# Swapping side chains on a minibinder against a MaoC-like domain

Target, a MaoC-like domain-containing protein from Actinomycetota: MTLEITVAELAETKDLDLGASPWQRLEQERIDTFATATDDHQWIHVDPERAADGPFGRTIAHGYLTLSLVPSLLKKLMVITDHGRGTNYGLDKVRFTAPVPVDAEIRLSASIPEGVRREDGGVQYRVALRIEVKGQERPAMVGESIYLTYARA

Starting minibinder, 86 residues: GMSEKELRAKVATDLWGILVDNDLLGPDKIQETARFVAENREELIAKLGVSAEQLKRVALQLIDVLRQQFGVDDEDAAEELSRLMS

Here is the predicted structure of the unmutated complex.
């Protein structure tokens, strides 16, 4: 269920739980496309025959792929209804904490600890992030994303 | 009923998590990782449910993956692990 929220409501936010996105399967084609986009063709990600003899028995996703999926997954959790403009302001405390084997199902669970009104009228907010792997207790990635948003006039 | 391949993958995943918990995943940590595995071999054998040979094999594979992933040309860690666990 997608939360609808205004920029003004974000400014007043404390400890908002956004829940979790639907599970999605992370297929080899997605991993190969990311490898091409980033020029990272390490065998553990893109060579199924070699990976079959590797430590995990199959290919694993790039850690950065799990992070890079966050914007699209976050859109399934929250929509800012009066968003005019904004930016990806940064990331903080990102750790890649478990491998993600090909064909694993992943999801984003997220919360917003707080939104902060800036003097220029924008709202800066952090999203606490957790990329979960179905059937695994340890997440693939934890961290915070930082966004800045301004209401449409 | 796990296959040998499935058991290896589980051990590798569990060892990866132990390395994370000890701040041992990083480009400057590969030597320290080798030493950690050797110095804690009996605890790791018990935790992971493996033989010393299986632990050595999985640890060497993970060190190789990490060297390639971080672009580290340092074979000393693999040689040190092999020596310490021989």
């Amino acid at each position: 269920m997608t939360l609808e929220i205004t920029v003004a409501e974000l400014a007043e936010t404390k400890d908002l739980d956004l829940g979790a996105s639907p599970w999605q399967r992370l297929e080899q084609e997605r991993i190969d496309t990311f490898a091409t986009a980033t020029d990272d063709h390490q065998w553990i990600h893109v060579d199924p025959e070699r990976a079959a003899d590797g430590p995990f028995g199959r290919t694993i996703a790039h850690g950065y792929l799990t992070l890079s999926l966050v914007p699209s997954l976050l859109k399934k959790l929250m929509v800012i209804t009066d968003h005019g403009r904004g930016t990806n302001y940064g990331l903080d405390k990102v750790r890649f904490t478990a491998p993600v084997p090909v064909d694993a199902e992943i999801r984003l669970s997220a919360s917003i600890p707080e939104g902060v009104r800036r003097e220029d009228g924008g709202v800066q907010y952090r999203v606490a992030l957790r990329i979960e792997v179905k059937g695994q207790e340890r997440p693939a990635m934890v961290g915070e994303s930082i966004y800045l948003t301004y209401a449409r006039a | 009923g796990m296959s040998e391949k499935e058991l290896r993958a589980k051990v590798a995943t569990d060892l990866w998590g132990i390395l994370v918990d000890n701040d041992l995943l990083g480009p400057d940590k590969i030597q320290e990782t080798a030493r950690f595995v050797a110095e804690n071999r009996e605890e790791l054998i018990a935790k992971l449910g493996v033989s010393a040979e299986q632990l050595k094999r999985v640890a060497l594979q993970l060190i190789d993956v990490l060297r390639q992933q971080f672009g580290v040309d340092d074979e000393d860690a693999a040689e040190e692990l092999s020596r310490l666990m021989s």

The site centred on two target loops, one carrying Pro55 and Phe56, the other running from Arg95 to Pro99. Binder helix 1 lay across both, while helix 3 met target Pro55 and Phe56 and reached Trp43 and Ile44 in a nearby target helix. All structures and binding effects were evaluated in silico, and none was measured. Below, residues belong to the binder unless identified as the target's.

## Design 1

The p.Ala12Met + p.Asp28Asn + p.Ile30Leu + p.Glu42Ala variant was predicted to bind far worse than the starting sequence, which remained the parent sequence. No reliable bound arrangement emerged. Of the four original residues, only Ala12 had steadily touched the target, resting against target Pro55 and Phe56. Methionine may have been too large for that space, although the three helix 2 swaps could also have mattered.

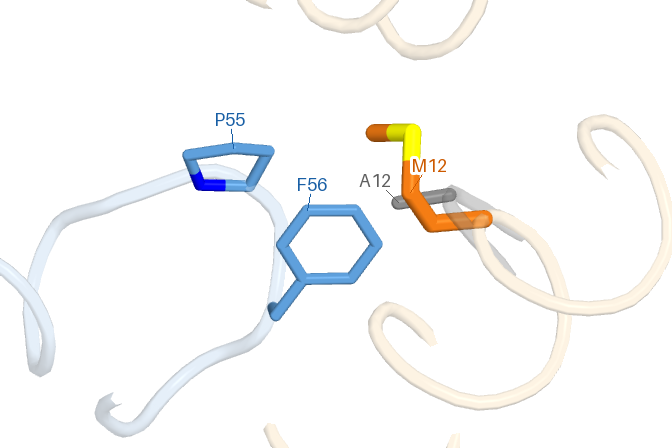
The p.Ala12Met swap beside target Pro55 and Phe56, with the old side chain gray, the new one orange and target residues blue. Only one of the repeated predictions is pictured each time, with dashes for its possible hydrogen bonds; the text follows the consensus of the predictions, so the two can differ.

## Design 2

For p.Ala9Ile + p.Thr13Val + p.Trp16Phe + p.Gln69Tyr, predicted binding weakened relative to the parent sequence, which was kept. Phe16 lay along target Thr97, Ala98 and Pro99, giving up tryptophan's contact with target Phe56. Ile9 and Val13 both touched that target ring, and Tyr69 met target Gln42. Meanwhile, Lys5 left target Gly57 and Arg8 lost its hydrogen bond to the target Ala52 backbone, suggesting that the start of helix 1 had shifted.

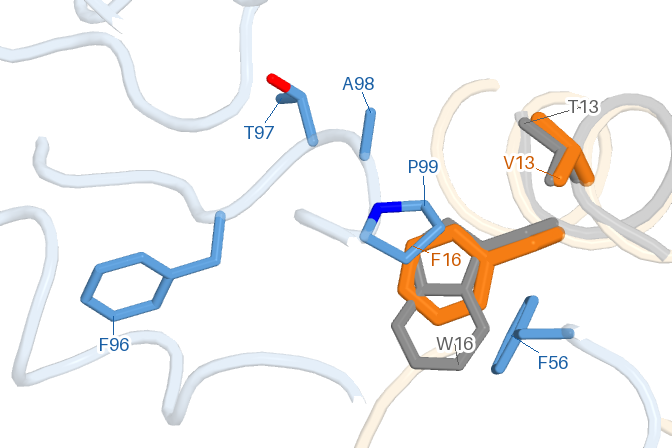
The p.Trp16Phe and p.Thr13Val swaps with target Phe56 and Phe96 through Pro99.

## Design 3

With p.Ala12Tyr + p.Gln61Ile + p.Gln69Thr, affinity was expected to fall sharply, and the swaps were dropped. The binder could not be placed with confidence. Tyrosine put a large ring where a methyl group had met target Pro55 and Phe56, and isoleucine removed the amide through which Gln61 could bond to the target Asp53 backbone. Either was a plausible cause, whereas Gln69 had only grazed the target.

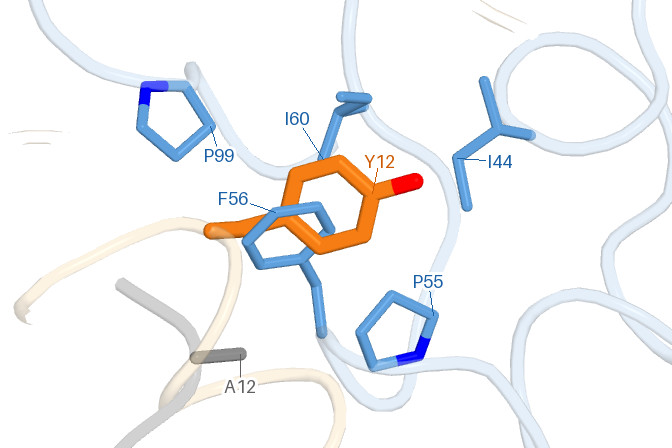
The p.Ala12Tyr swap, laid onto the parent's pose, near target Ile44, Pro55, Phe56 and Pro99.

## Design 4

Set against the parent sequence, p.Arg8Asp + p.Ala9Val + p.Trp16Tyr + p.Gln69Arg was modelled as a weaker binder and was not adopted. Arg8 had hydrogen-bonded to the backbone of target Ala52 and Gly54, but the short, acidic Asp8 merely brushed target Pro55. Tyr16 touched target Thr97 and Ala98 in place of Phe56 and Pro99. Lys5 picked up a bond to target Ala52, apparently too little to compensate, though no single swap could be blamed.

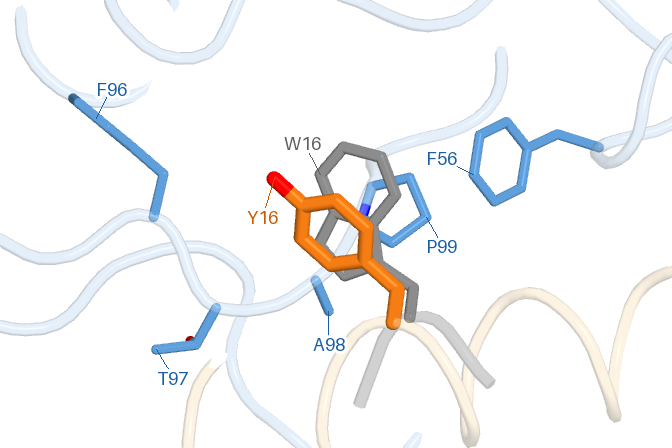
The p.Trp16Tyr swap with target Phe56 and Phe96 through Pro99.

## Design 5

On its own, p.Asp64Phe gave a poorer predicted binder than the parent sequence, so Asp64 stayed. The aspartate had only skimmed target Arg50. Phenylalanine settled against target Trp43, while Gln68, one helical turn away, stopped packing on that same ring. The new aromatic contact seemed to displace an existing one rather than add to it.

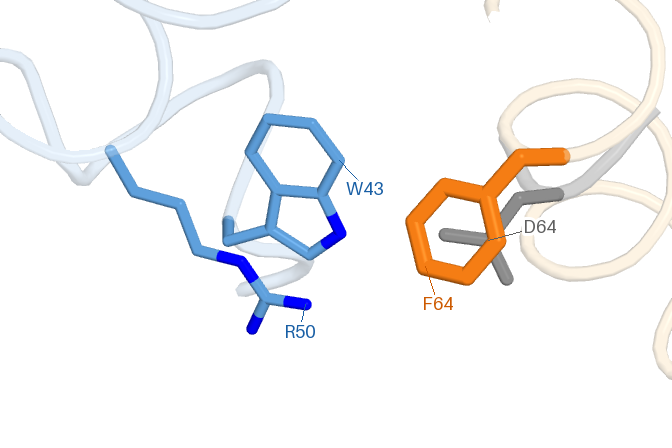
The p.Asp64Phe swap beside target Trp43 and Arg50.

## Design 6

For p.Ala12Met + p.Trp16Tyr + p.Asp21Glu + p.Gln61Tyr, the computed interface was far worse, and the parent sequence stood. There was no dependable complex to inspect. Ala12 and Gln61 had both touched target Pro55, so enlarging them together may have crowded that loop. The design also lengthened the acid that had formed a salt bridge with target Arg138.

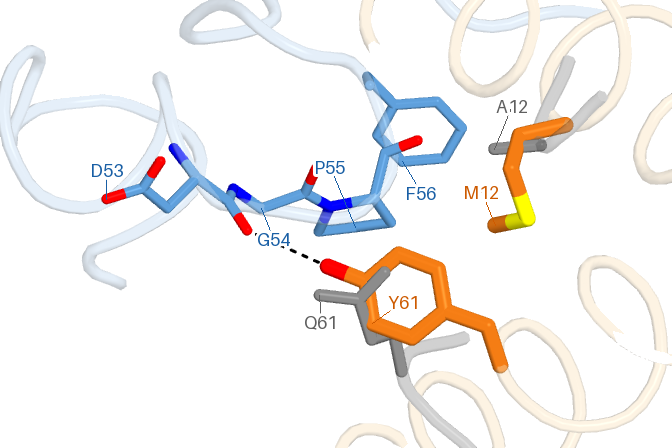
The p.Gln61Tyr and p.Ala12Met swaps with target Asp53 through Phe56.

## Design 7

For p.Gln61Met, predicted binding improved, and this design became the parent sequence. Methionine gave up glutamine's hydrogen bond to the target Asp53 backbone but stayed against target Pro55. As the only swap, it earned the credit. A flexible, nonpolar chain probably suited the proline ring better than an amide, whose hydrogen bond may not have repaid the cost of shedding water.

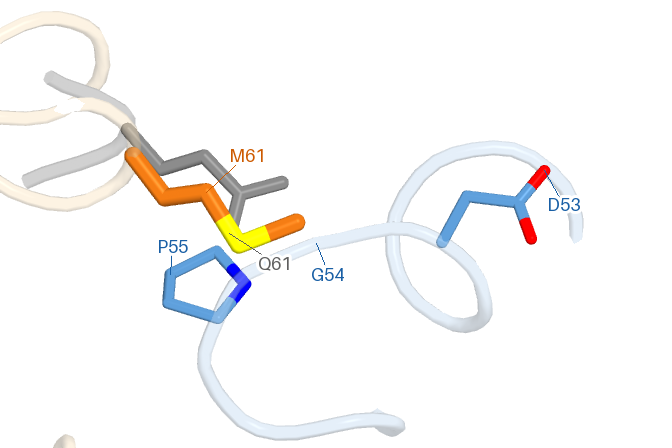
The p.Gln61Met swap beside target Asp53, Gly54 and Pro55.

## Design 8

With p.Lys5Phe + p.Ala12Phe + p.Gly17Pro + p.Gln69Thr, expected affinity dropped steeply, and nothing was carried forward. The binder found no convincing position. Phe5 could not reproduce lysine's hydrogen bond to the target Gly57 backbone, and Phe12 again brought bulk toward target Pro55 and Phe56. Proline, which lacks a backbone amide hydrogen, may also have kinked helix 1.

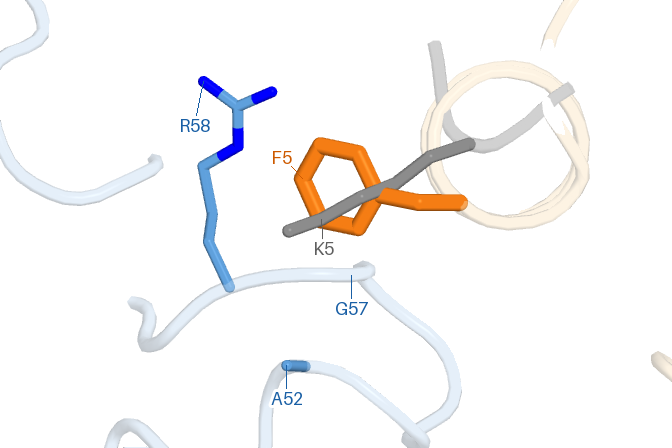
The p.Lys5Phe swap near target Ala52, Gly57 and Arg58.

## Design 9

Compared with the parent sequence, p.Lys5Ile + p.Arg8Lys + p.Leu62Gln was predicted to bind much more weakly and was set aside. Its placement was uncertain, leaving only the old contacts as evidence. Lys5 and Arg8 had both bonded to the target backbone, and lysine at position 8 kept the charge without arginine's broad set of hydrogen-bond donors. Gln62 added polarity where leucine had covered target Pro55 and Phe56.

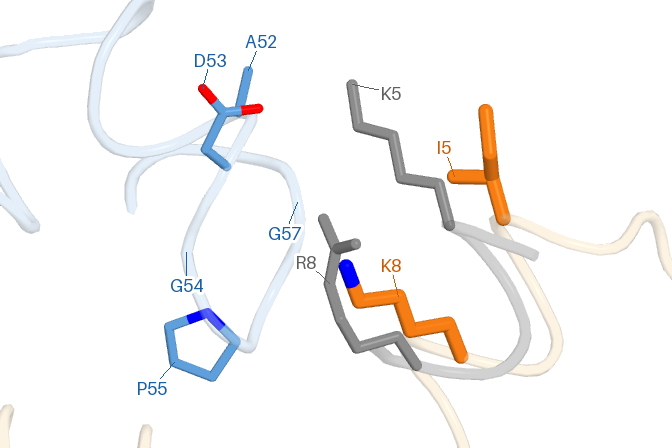
The p.Arg8Lys and p.Lys5Ile swaps, laid onto the parent's pose, with target Ala52 through Pro55 and Gly57.

## Design 10

The set p.Val20Met + p.Asp23Ala + p.Met61Glu + p.Leu62Phe made a far poorer predicted binder than the parent sequence and was discarded. No trustworthy pose resulted. Glu61 brought a charge to the nonpolar contact with target Pro55, and Phe62 added bulk next door. Both might have disturbed helix 3 packing, although the longer side chain at position 20, facing target Thr97, could have contributed.

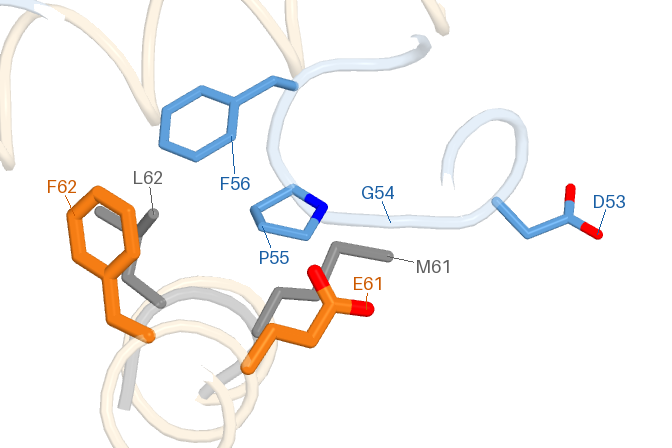
The p.Met61Glu and p.Leu62Phe swaps with target Asp53 through Phe56.

## Design 11

The p.Met61Ile variant was computed to bind far worse, so Met61 was retained. This swap alone left the binder without a well-defined position on the target. Hydrophobicity was evidently not enough beside target Pro55. Isoleucine branches close to the backbone and has less reach, so it probably could not fit where the unbranched glutamine and methionine had.

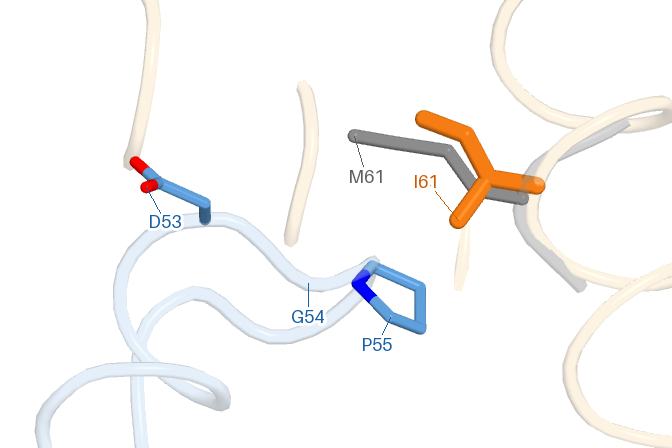
The p.Met61Ile swap beside target Asp53, Gly54 and Pro55.

## Design 12

For p.Arg8Gln + p.Gly17Glu + p.Asp23Gln + p.Val65Phe, predicted binding weakened greatly, leaving the parent sequence in place. The complex was too uncertain to read. Val65 had nestled against target Trp43 and Pro55, where a phenyl ring may not have fitted. Replacing Arg8 also put its bonds to target Ala52 and Gly54 at risk, so both contact helices were altered at once.

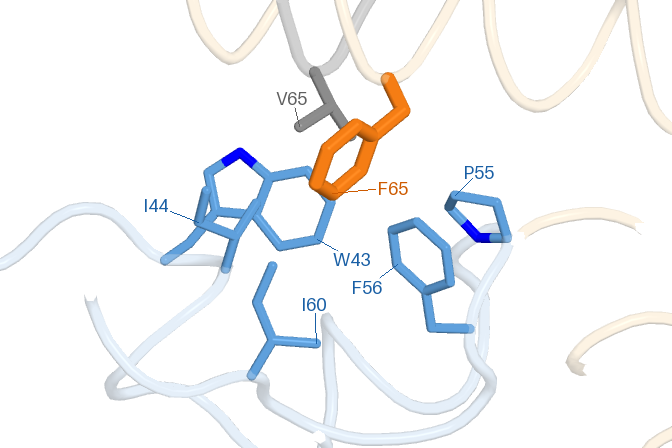
The p.Val65Phe swap among target Trp43, Ile44, Pro55, Phe56 and Ile60.

## Design 13

With p.Trp16Tyr + p.Gln31Asn + p.Gln68Glu, affinity was expected to increase, and all three swaps entered the parent sequence. Tyr16 let go of target Phe56 and spread along target Thr97, Ala98 and Pro99. Glu68 kept the hydrogen bond to target Trp43, for which a carboxylate is a good acceptor, and now leaned on target Gln42. Asn31 made no lasting contact. The gain could not be assigned to one swap, and Tyr16 had also appeared in the weaker designs 4 and 6.

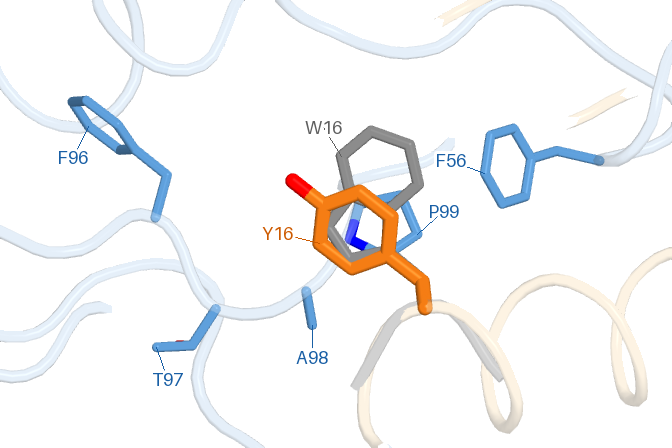
The p.Trp16Tyr swap alongside target Phe56, Phe96, Thr97, Ala98 and Pro99.

## Design 14

Against the parent sequence, p.Ala9Glu + p.Ala12Leu + p.Met61Arg + p.Asp64His was modelled as a far weaker binder and went no further. It had no credible binding mode. Both alanines had sat against target Phe56, and Met61 against target Gly54 and Pro55. Adding two charged side chains and a leucine probably asked too much of this close, largely nonpolar fit.

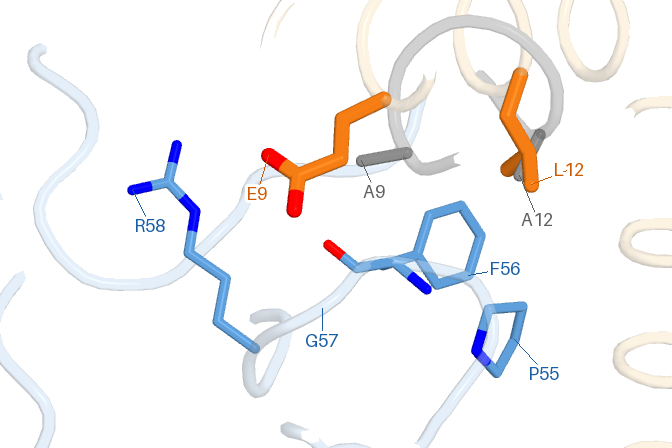
The p.Ala9Glu and p.Ala12Leu swaps with target Pro55 through Arg58.

## Design 15

The binder carrying p.Val11Thr + p.Glu42Asp + p.Ile63Leu was predicted to be about on par with the parent sequence, which was kept. None of these positions held a steady target contact before or after. Although positions 11 and 63 lay in the contact helices, modest changes there appeared to leave the binding face undisturbed.

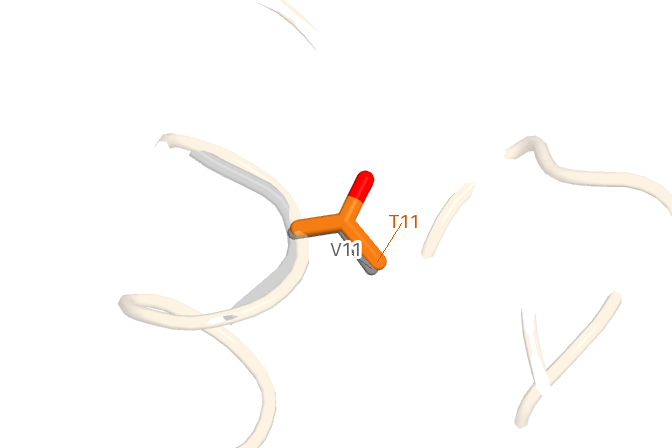
The p.Val11Thr swap, with no target residue close enough to draw.

## Design 16

For p.Arg41Ala, computed binding was essentially unchanged, and the swap was not taken up. Position 41 sat in helix 2, and neither side chain engaged the target consistently. That likely explained why removing a long, charged residue made so little difference.

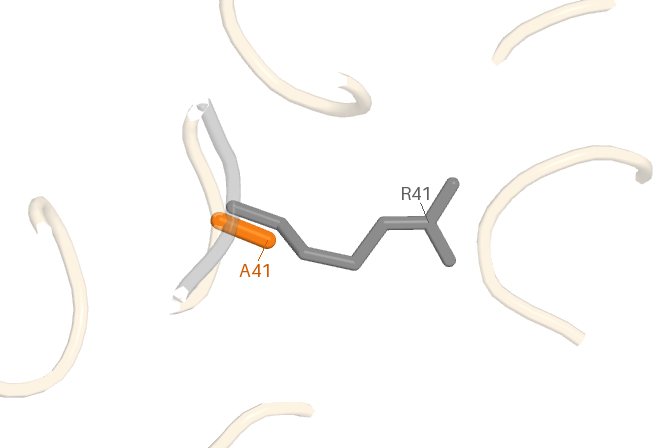
The p.Arg41Ala swap, with no target residue within drawing range.

## Design 17

For p.Lys5Arg + p.Glu32Asp + p.Phe70Tyr + p.Ala78Ser, predicted binding improved, and the design became the parent sequence. Arg5 stayed against target Gly57 but lacked lysine's contact with target Ala52. The other three positions had no steady target partner. The unchanged Tyr16 gained a hydrogen bond to the target Phe96 backbone, perhaps through a small adjustment of the helices. The contacts did not reveal which swap was responsible.

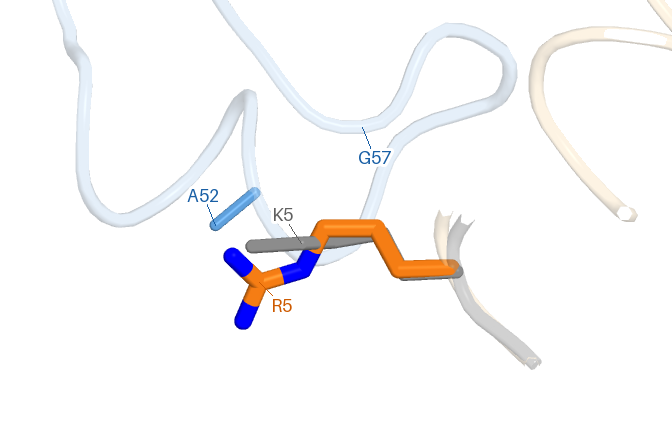
The p.Lys5Arg swap near target Ala52 and Gly57.

## Design 18

With p.Ala9Val + p.Thr13Trp + p.Asp21Glu, affinity was expected to decrease greatly, and the parent sequence was retained. No bound pose could be trusted. Val9 had still allowed a defined complex in design 4, which cast more suspicion on the large tryptophan where Thr13 had met target Pro99. Glu21 might also have upset the geometry of the salt bridge with target Arg138.

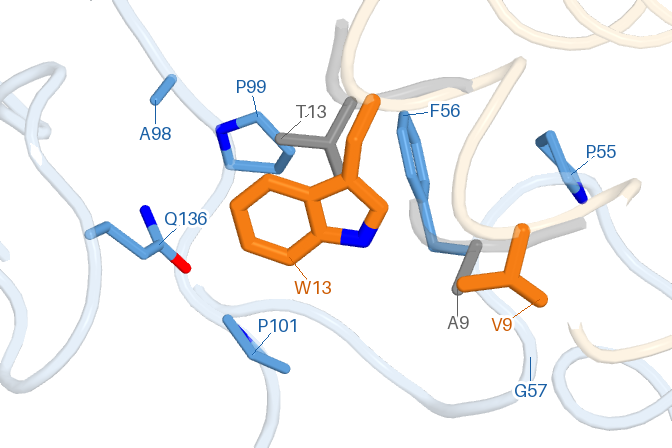
The p.Thr13Trp and p.Ala9Val swaps with target residues including Pro55, Phe56, Ala98 and Pro99.

## Design 19

Relative to the parent sequence, p.Val20Leu + p.Val65Thr + p.Gln69Glu was predicted to bind far more weakly and was dropped. Leu20 still met target Thr97. Thr65 kept valine's neighbours, target Trp43, Ile44 and Pro55, but placed a hydroxyl among them. Glu69 hydrogen-bonded to target His45 while approaching the like-charged target Asp40. Buried polarity and charge repulsion may have outweighed both that bond and a new salt bridge between Glu68 and target Arg50.

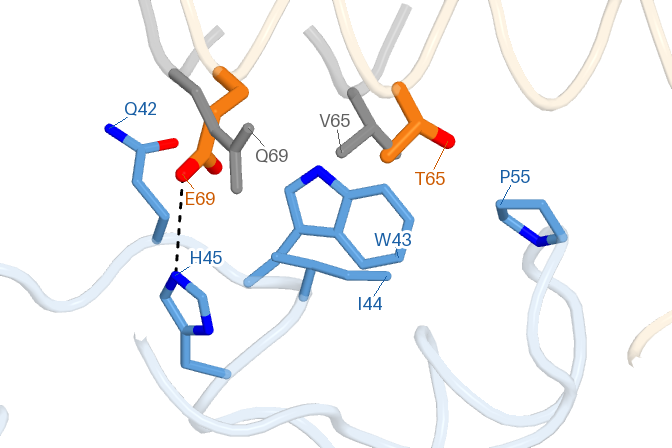
The p.Val65Thr and p.Gln69Glu swaps with target Gln42 through His45 and Pro55.

## The final sequence and what the predictions favored

The best overall was design 17: GMSERELRAKVATDLYGILVDNDLLGPDKINDTARFVAENREELIAKLGVSAEQLKRVALMLIDVLREQYGVDDEDASEELSRLMS

It carried p.Lys5Arg + p.Trp16Tyr + p.Gln31Asn + p.Glu32Asp + p.Gln61Met + p.Gln68Glu + p.Phe70Tyr + p.Ala78Ser. It was predicted to bind far better than the starting sequence, with a confidently modelled interface.

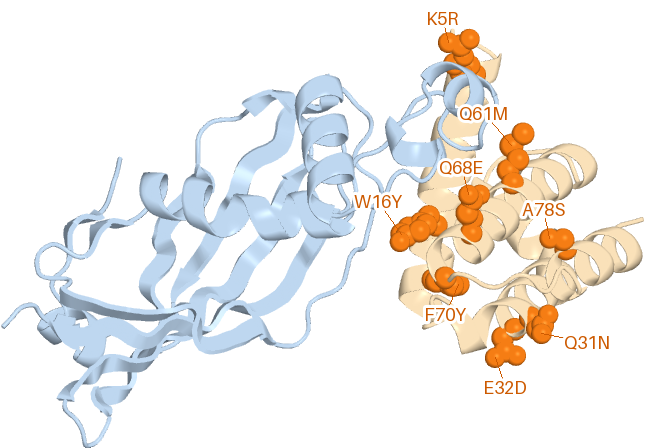
The whole final complex, with the target pale blue, the binder pale orange and side chains that differ from the start as orange spheres.

The predictions favored a close, nonpolar fit around target Pro55 and Phe56. That meant small alanines at positions 9 and 12, an unbranched methionine at 61, leucine at 62, and a compact valine at 65 that also reached target Trp43 and Ile44. The evidence was cleanest at position 61, where single swaps put methionine above glutamine and far above isoleucine.

Around this core, the favored design used Arg8 to donate hydrogen bonds to the backbone of target Ala52 and Gly54, with Arg5 resting on target Gly57. Thr13, Tyr16 and Val20 covered the target loop from Phe96 to Pro99. Asp21 paired with target Arg138, and Glu68 accepted a hydrogen bond from target Trp43.

The predictions argued against enlarging Ala12, since every such design fared far worse, although each included other swaps. With the same caveat, they discouraged replacing Arg8, adding bulk at 9 or 13, putting charge at 61, making 62 or 65 polar or aromatic, and placing an acid at 69 near target Asp40. Phenylalanine at 64 was unfavorable even alone. Overall, they favored side chains matched in size and polarity to the target's loops over those that simply added contacts.